Designing a minibinder against nucleoside 2-deoxyribosyltransferase

The chemical problem at this site on a Pseudomonadota nucleoside 2-deoxyribosyltransferase was how to grip an alanine-rich helix, which offered few large side chains to hold, along with the neighboring strands and loops, where nonpolar groups lay beside polar ones.

Target sequence: MTQRWYVAGPMTGLPDLNFPAFHAAAATLRAAGHHVENPAEINADPKAGWVDCMRADIQRLVTCDAVLLLPGWRNSRGATLEHHIAQALGLQLVDAS

Starting 85-residue binder: DSRLSPEARRALRELLELMEPIARRLGPEAEKALEKPRRAVERGEMTREQGEEVIIHGKILAFEDPALAERIYRAIERVKELLRQ

The predicted pose of the binder on its target:
Amino acid sequence: MTQRWYVAGPMTGLPDLNFPAFHAAAATLRAAGHHVENPAEINADPKAGWVDCMRADIQRLVTCDAVLLLPGWRNSRGATLEHHIAQALGLQLVDAS
Amino acid sequence: DSRLSPEARRALRELLELMEPIARRLGPEAEKALEKPRRAVERGEMTREQGEEVIIHGKILAFEDPALAERIYRAIERVKELLRQ
């Protein structure tokens, strides 16, 4: 059954902002037949500030059915916030740690 | 060189084998997504990073098939244990 997934994980301080991990996860979910909201695609502009990125990300997150949590998400300010929102909204969670 | 131990490669092969019937049921795009990691394991060319990607892939497919999920989770734990060595 096709669902809408959001990918959450760390970016700041990682090589290439960890975009390769986000893109690989999105490709896998899409191959399984799902629609994917991928923050590395949503917020490709390196000049965007954290709050602006989070606003755009949260707008997409709340439309999703499920969240894939990438390794290291517990150490990310953005991903831990998104995790709390997903829990509060009753979204399905898959922890890939 | 980030080559995996023979034990880790064998564990990854077993995990991929559990994933294959789920991917086949989902369709040709899902089946194609397993070709690269399967080939990398067969050739002894899989990197640690690719092995970690297979783990994430396996968790996604386990979500698609509750009947196989427990077997996939156990195979994933075995792979994670061997990658830590």

All structures and binding changes described here came from computation, and none was measured. Each design was made from the best one so far, called the parent sequence, and every mutation was in the binder.

The first design carried H57Q, at a helix 3 histidine that lay against target T28. Judged against the parent sequence, its predicted hold was firmer. Glutamine kept the packing and added a hydrogen bond to T28, which probably outweighed the loss of hydrogen bonds to the target backbone at A31 and S97. H57Q was carried forward.

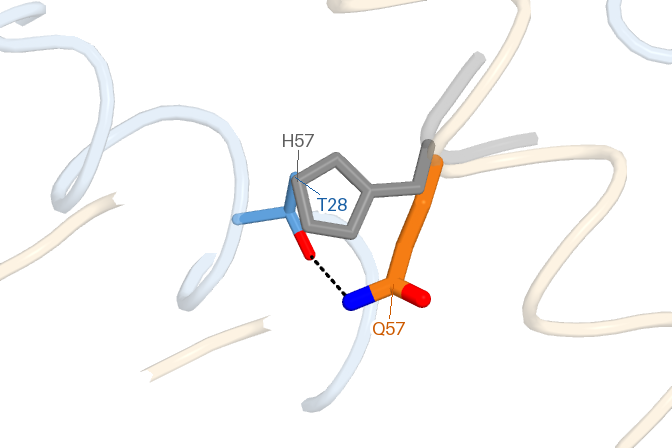
H57Q beside target T28, with the old side chain gray, the new one orange and target residues blue. Only one of the repeated predictions is pictured each time, with dashes for its possible hydrogen bonds; the text follows the consensus of the predictions, so the two can differ.

I56W and K80H came together. Binder I56, on helix 3, had touched target P71 and A96, while K80, on helix 4, hydrogen-bonded to the backbone of target S97. Predicted affinity was greatly reduced. No reliable pose emerged; tryptophan may have been too bulky, but either mutation could have been responsible.

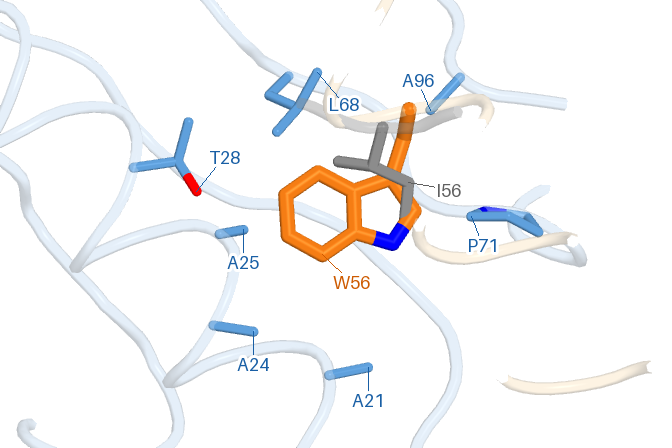
I56W with target A25, L68, P71 and A96.

K59L replaced a helix 3 lysine that rested on target A96 and hydrogen-bonded to the backbone of target D95. Given this mutation, the binder was expected to bind far worse. It could not be placed with confidence. Leucine cannot make that side-chain hydrogen bond, which may have mattered in this particular parent sequence.

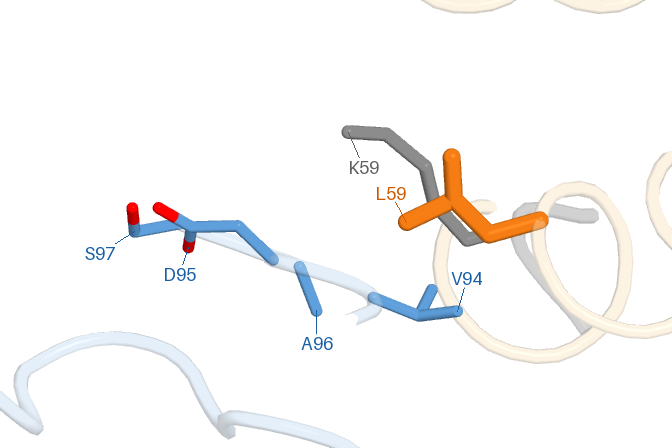
K59L with target V94, D95, A96 and S97.

E64S shortened the helix 3 glutamate that hydrogen-bonded to target H34. This binder was a much weaker predicted hit than the parent sequence. Serine hardly reached H34, and a restored bond from binder K59 to the target S97 backbone apparently did not compensate.

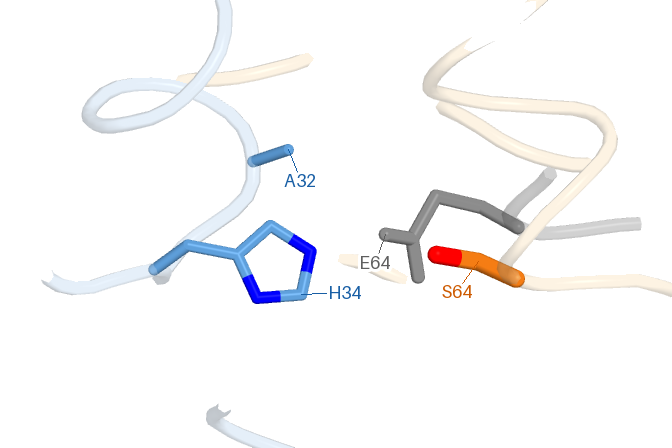
E64S with target A32 and H34.

E64N put an amide in place of that same partner of target H34. Under this mutation, the modelled interface became much weaker. Asparagine still hydrogen-bonded to H34, so the two substitutions together suggested that glutamate's charge or reach mattered beyond simply making a bond.

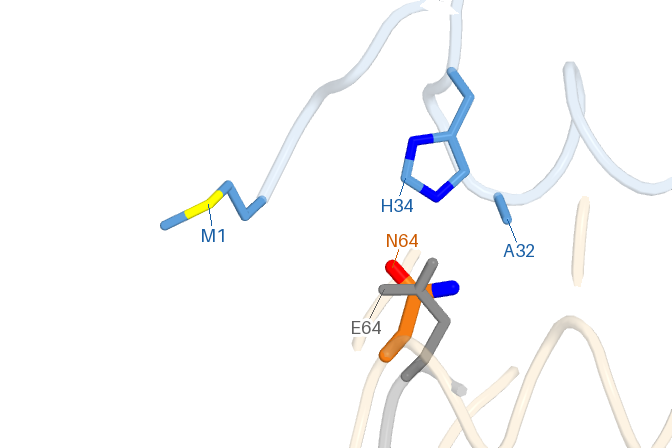
E64N with target M1, A32 and H34.

Next, L26I and A30R were examined. Binder L26, on helix 1, sat against target A32, and A30, on helix 2, grazed target A31. Predicted binding was sharply diminished, with no dependable pose. A beta-branched residue or a long arginine might have fitted poorly against the target helix, but the effects could not be separated.

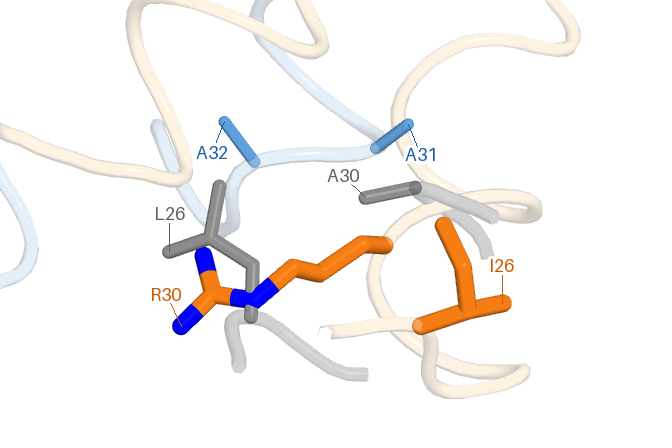
L26I and A30R laid onto the earlier design's pose, with target A31 and A32.

E53I changed a helix 3 glutamate that only brushed target A24. Compared with the parent sequence, the computed hold was far firmer. Isoleucine packed against target P20 and A21, while binder I56 and I60 both gained contact with target A25. Replacing a charge with hydrocarbon likely let the helix settle onto this nonpolar patch. E53I was kept.

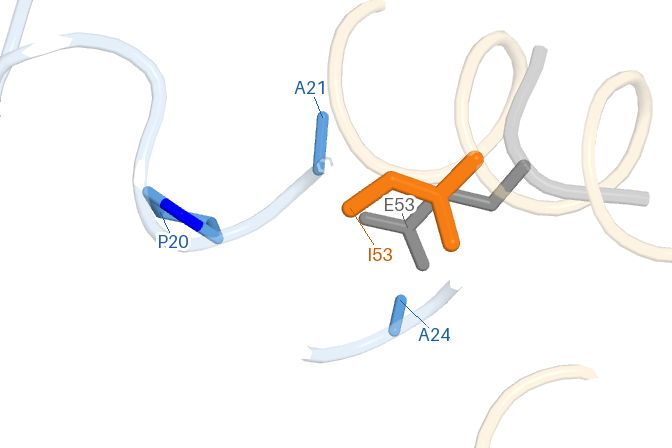
E53I with target P20, A21 and A24.

K80E reversed the charge of the lysine bonded to the target S97 backbone. Predicted affinity fell steeply. Glutamate found no lasting contact, binder I56 lost target A25 and A96, and binder K59 shifted its backbone bond from target D95 to A96. Since S97 ended the target chain as modelled, its terminal carboxylate may have favored a positive partner.

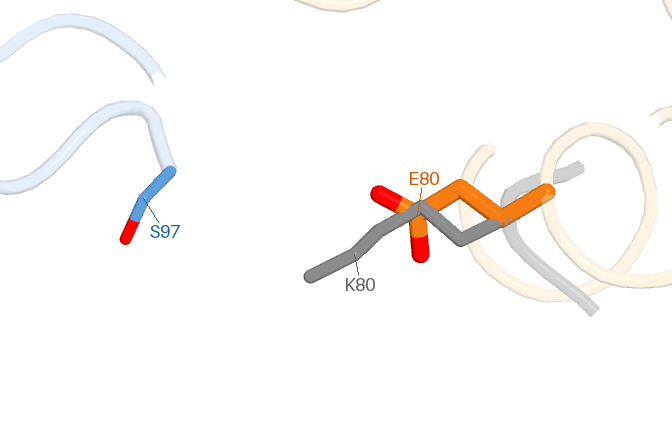
K80E with target S97.

L26A trimmed the leucine resting on target A32. With it, the binder was expected to bind worse. Alanine only skimmed target A31 and A32, suggesting that leucine's length was needed to span the gap.

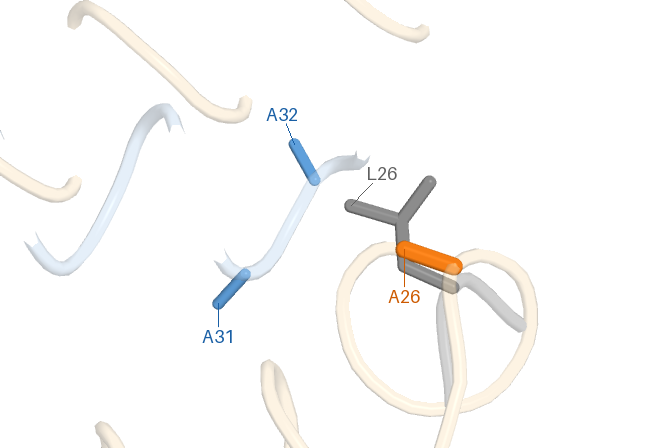
L26A with target A31 and A32.

Another design combined A30L with Q57H. Binder A30 by now packed against target A31, and Q57 hydrogen-bonded to target T28. The result was a far weaker predicted hit, without a trustworthy pose. Restoring histidine undid an earlier gain and leucine may have crowded A31, though neither could be singled out.

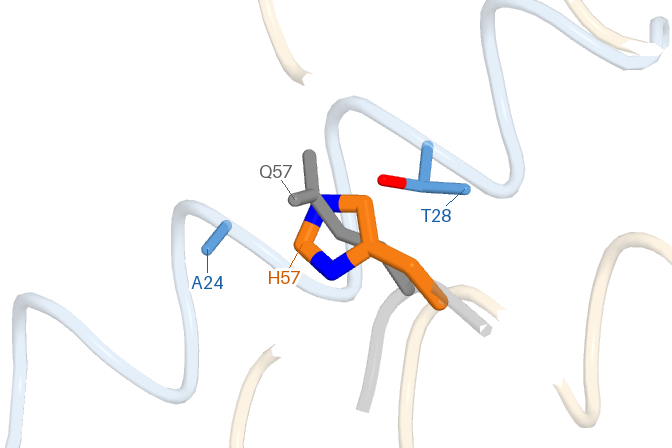
Q57H with target A24 and T28.

A30Y alone then replaced the alanine touching target A31. Under this mutation, the computed interface became much weaker. No convincing pose was found, but the result fitted both earlier designs that enlarged position 30, suggesting little room there.

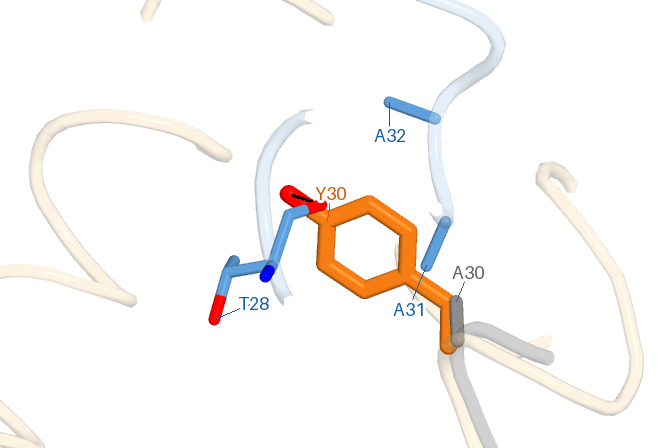
A30Y with target T28, A31 and A32.

L26V and I56F were examined together. The leucine had contacted target A32, and the isoleucine target A25, L70, P71 and A96. Modelled binding was greatly diminished, and the binder's placement was uncertain. Valine may have been too short, or the aromatic ring too large for the space isoleucine filled.

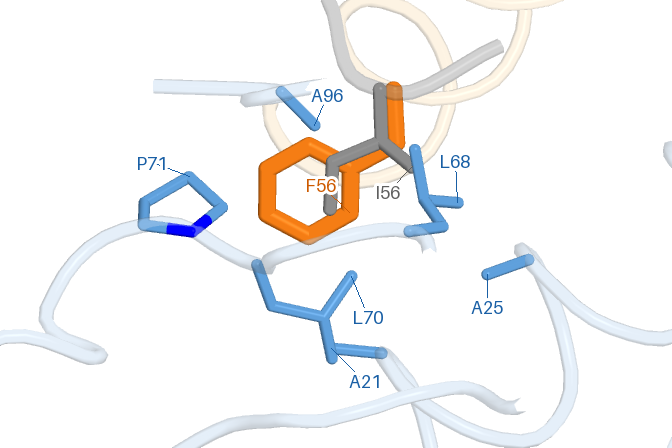
I56F with target A25, L70, P71 and A96.

A33V was paired with F63R. Binder A33, on helix 2, had no stable target contact, while F63, on helix 3, lay against target W5, Q92 and V94. Relative to the parent sequence, the predicted hold was firmer. Valine reached target A27 and T28, and arginine kept contact with W5 and V94, although binder I56 lost target A25 and K59 lost its bond to target D95. The gain could have come from valine's added packing, arginine's compatibility with a tryptophan ring, or both. Both mutations were carried forward.

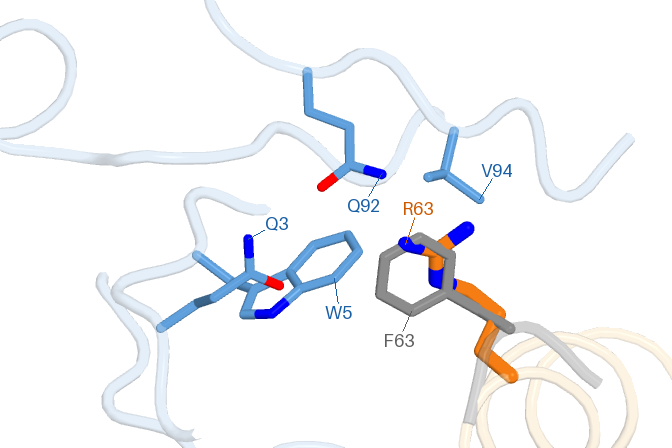
F63R with target Q3, W5, Q92 and V94.

V33Q exchanged the valine on target A27 and T28 for a polar residue. Predicted affinity was essentially unchanged, and the parent sequence stayed. Glutamine kept only A27, while binder I56 regained target A25, so valine itself seemed dispensable.

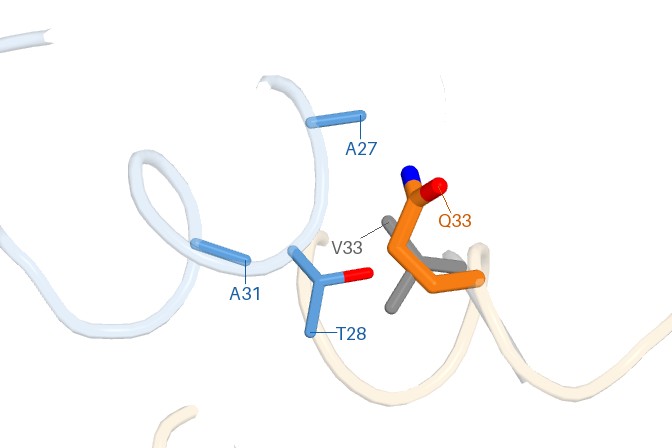
V33Q with target A27, T28 and A31.

K59S and R63N followed. Binder K59 touched target A96 and now bonded to the S97 backbone, while R63 lay on target W5 and V94. Given both, the binder was expected to bind about as well, and neither was kept. Serine retained A96 without the bond, and asparagine retained both contacts and hydrogen-bonded to target Q92. The changes may have offset each other, or both positions may have been tolerant.

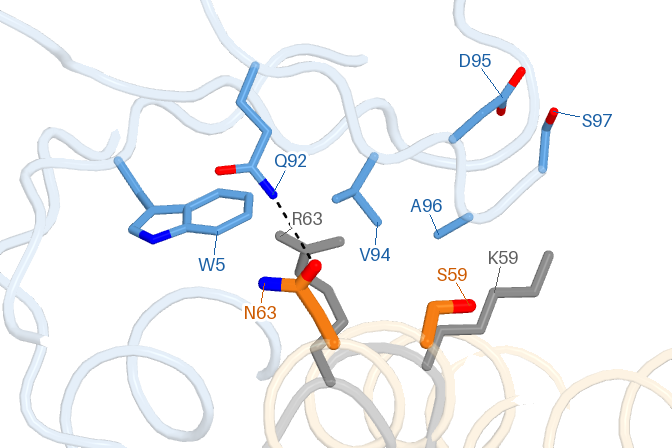
R63N and K59S with target W5, Q92, V94, A96 and S97.

V33Q returned with I60W. Binder V33 had touched target A27 and T28, and I60, on helix 3, sat among target A25, T28, L29 and L68. This binder was a much weaker predicted hit and had no reliable pose. Because V33Q alone had been neutral, tryptophan was the likely cause, probably by overfilling that hollow.

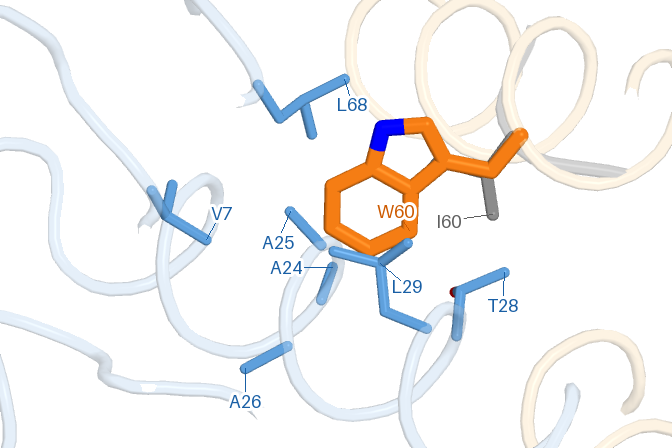
I60W laid onto the earlier design's pose, with target A25, T28, L29 and L68.

K59Q removed the charge from the lysine contacting target A96 and S97. The modelled interface became neither clearly stronger nor weaker, so the parent sequence stood. Glutamine reproduced both the packing and the backbone hydrogen bond, suggesting that charge was unnecessary here.

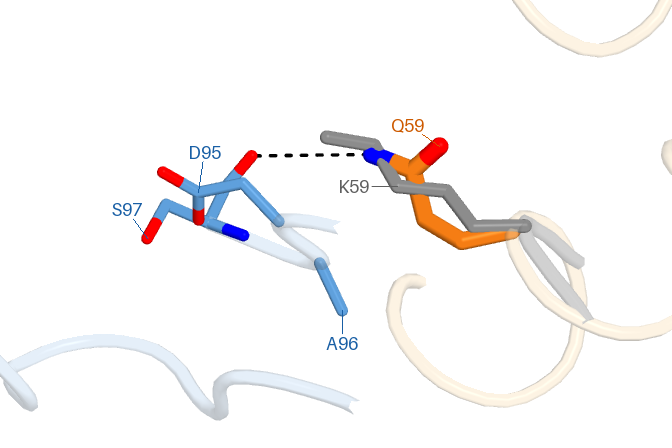
K59Q with target D95, A96 and S97.

Q57Y and E64F were examined next. Binder Q57 had bonded to target T28, and E64 had bonded to target H34 while touching A32. Predicted binding was severely diminished, leaving no credible pose. The two rings probably disrupted these polar pairings, though each one's share was unknown.

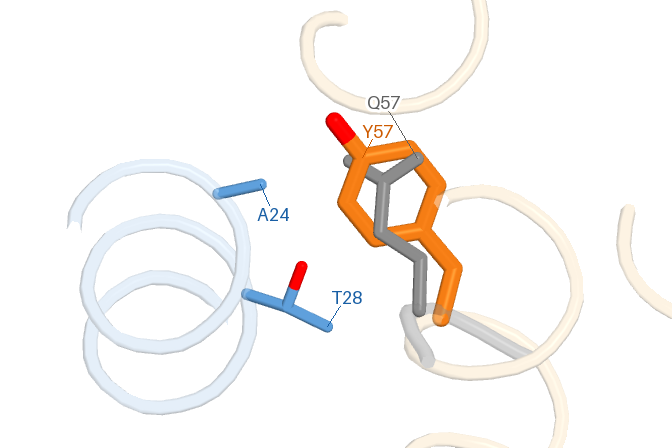
Q57Y with target A24 and T28.

K59L was then combined with I60L, changing the lysine on target A96 and S97 and the isoleucine among target A25, T28, L29 and L68. Judged against the parent sequence, the predicted hold was about the same, and the pair was not adopted. Binder L60 kept isoleucine's contacts, and L59 kept A96 without a hydrogen bond. The contacts did not explain why K59L was tolerated here after its earlier large loss; the intervening mutations or I60L may have cushioned it.

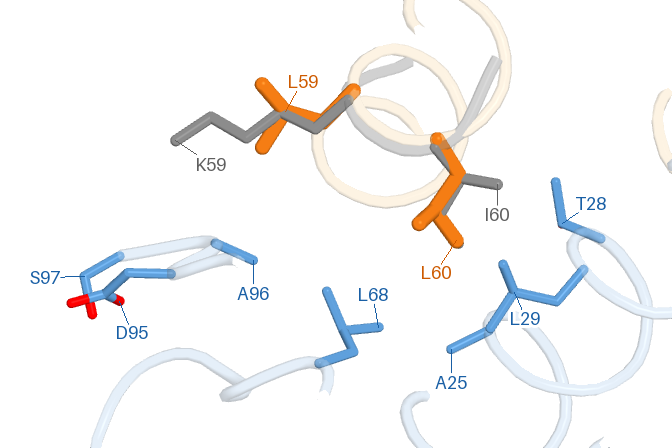
I60L and K59L with target A25, T28, L29, L68, A96 and S97.

The best design overall carried A33V, E53I, H57Q and F63R. It had a confidently modelled interface and was predicted to bind far better than the starting binder.

Final sequence: DSRLSPEARRALRELLELMEPIARRLGPEAEKVLEKPRRAVERGEMTREQGEIVIIQGKILAREDPALAERIYRAIERVKELLRQ

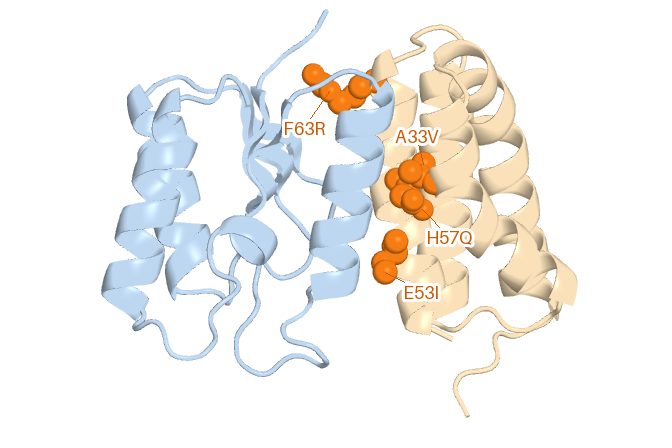
The final complex, with the target pale blue, the binder pale orange and side chains that differ from the start as orange spheres.

For this target, the predictions favored an interface carried by binder helix 3, with medium-sized aliphatic side chains on the nonpolar surface: isoleucine at 53 for target P20 and A21, isoleucine at 56 for target L70, P71 and A96, and isoleucine or leucine at 60 for the hollow by target L29 and L68. Around these, they favored glutamine at 57 for target T28, glutamate at 64 for target H34 and lysine at 80 for the target's chain end, with leucine at 26 and a small alanine at 30 facing the target helix.

Binder positions 33, 59 and 63 accepted more variety, although leucine at 59 depended on context. The predictions disfavored shortening 26, enlarging 30, putting short neutral residues at 64 and placing an acid at 80. Aromatic rings at 56 and 60, and the aromatic pair at 57 and 64, also looked worth avoiding, though that evidence came only from paired mutations.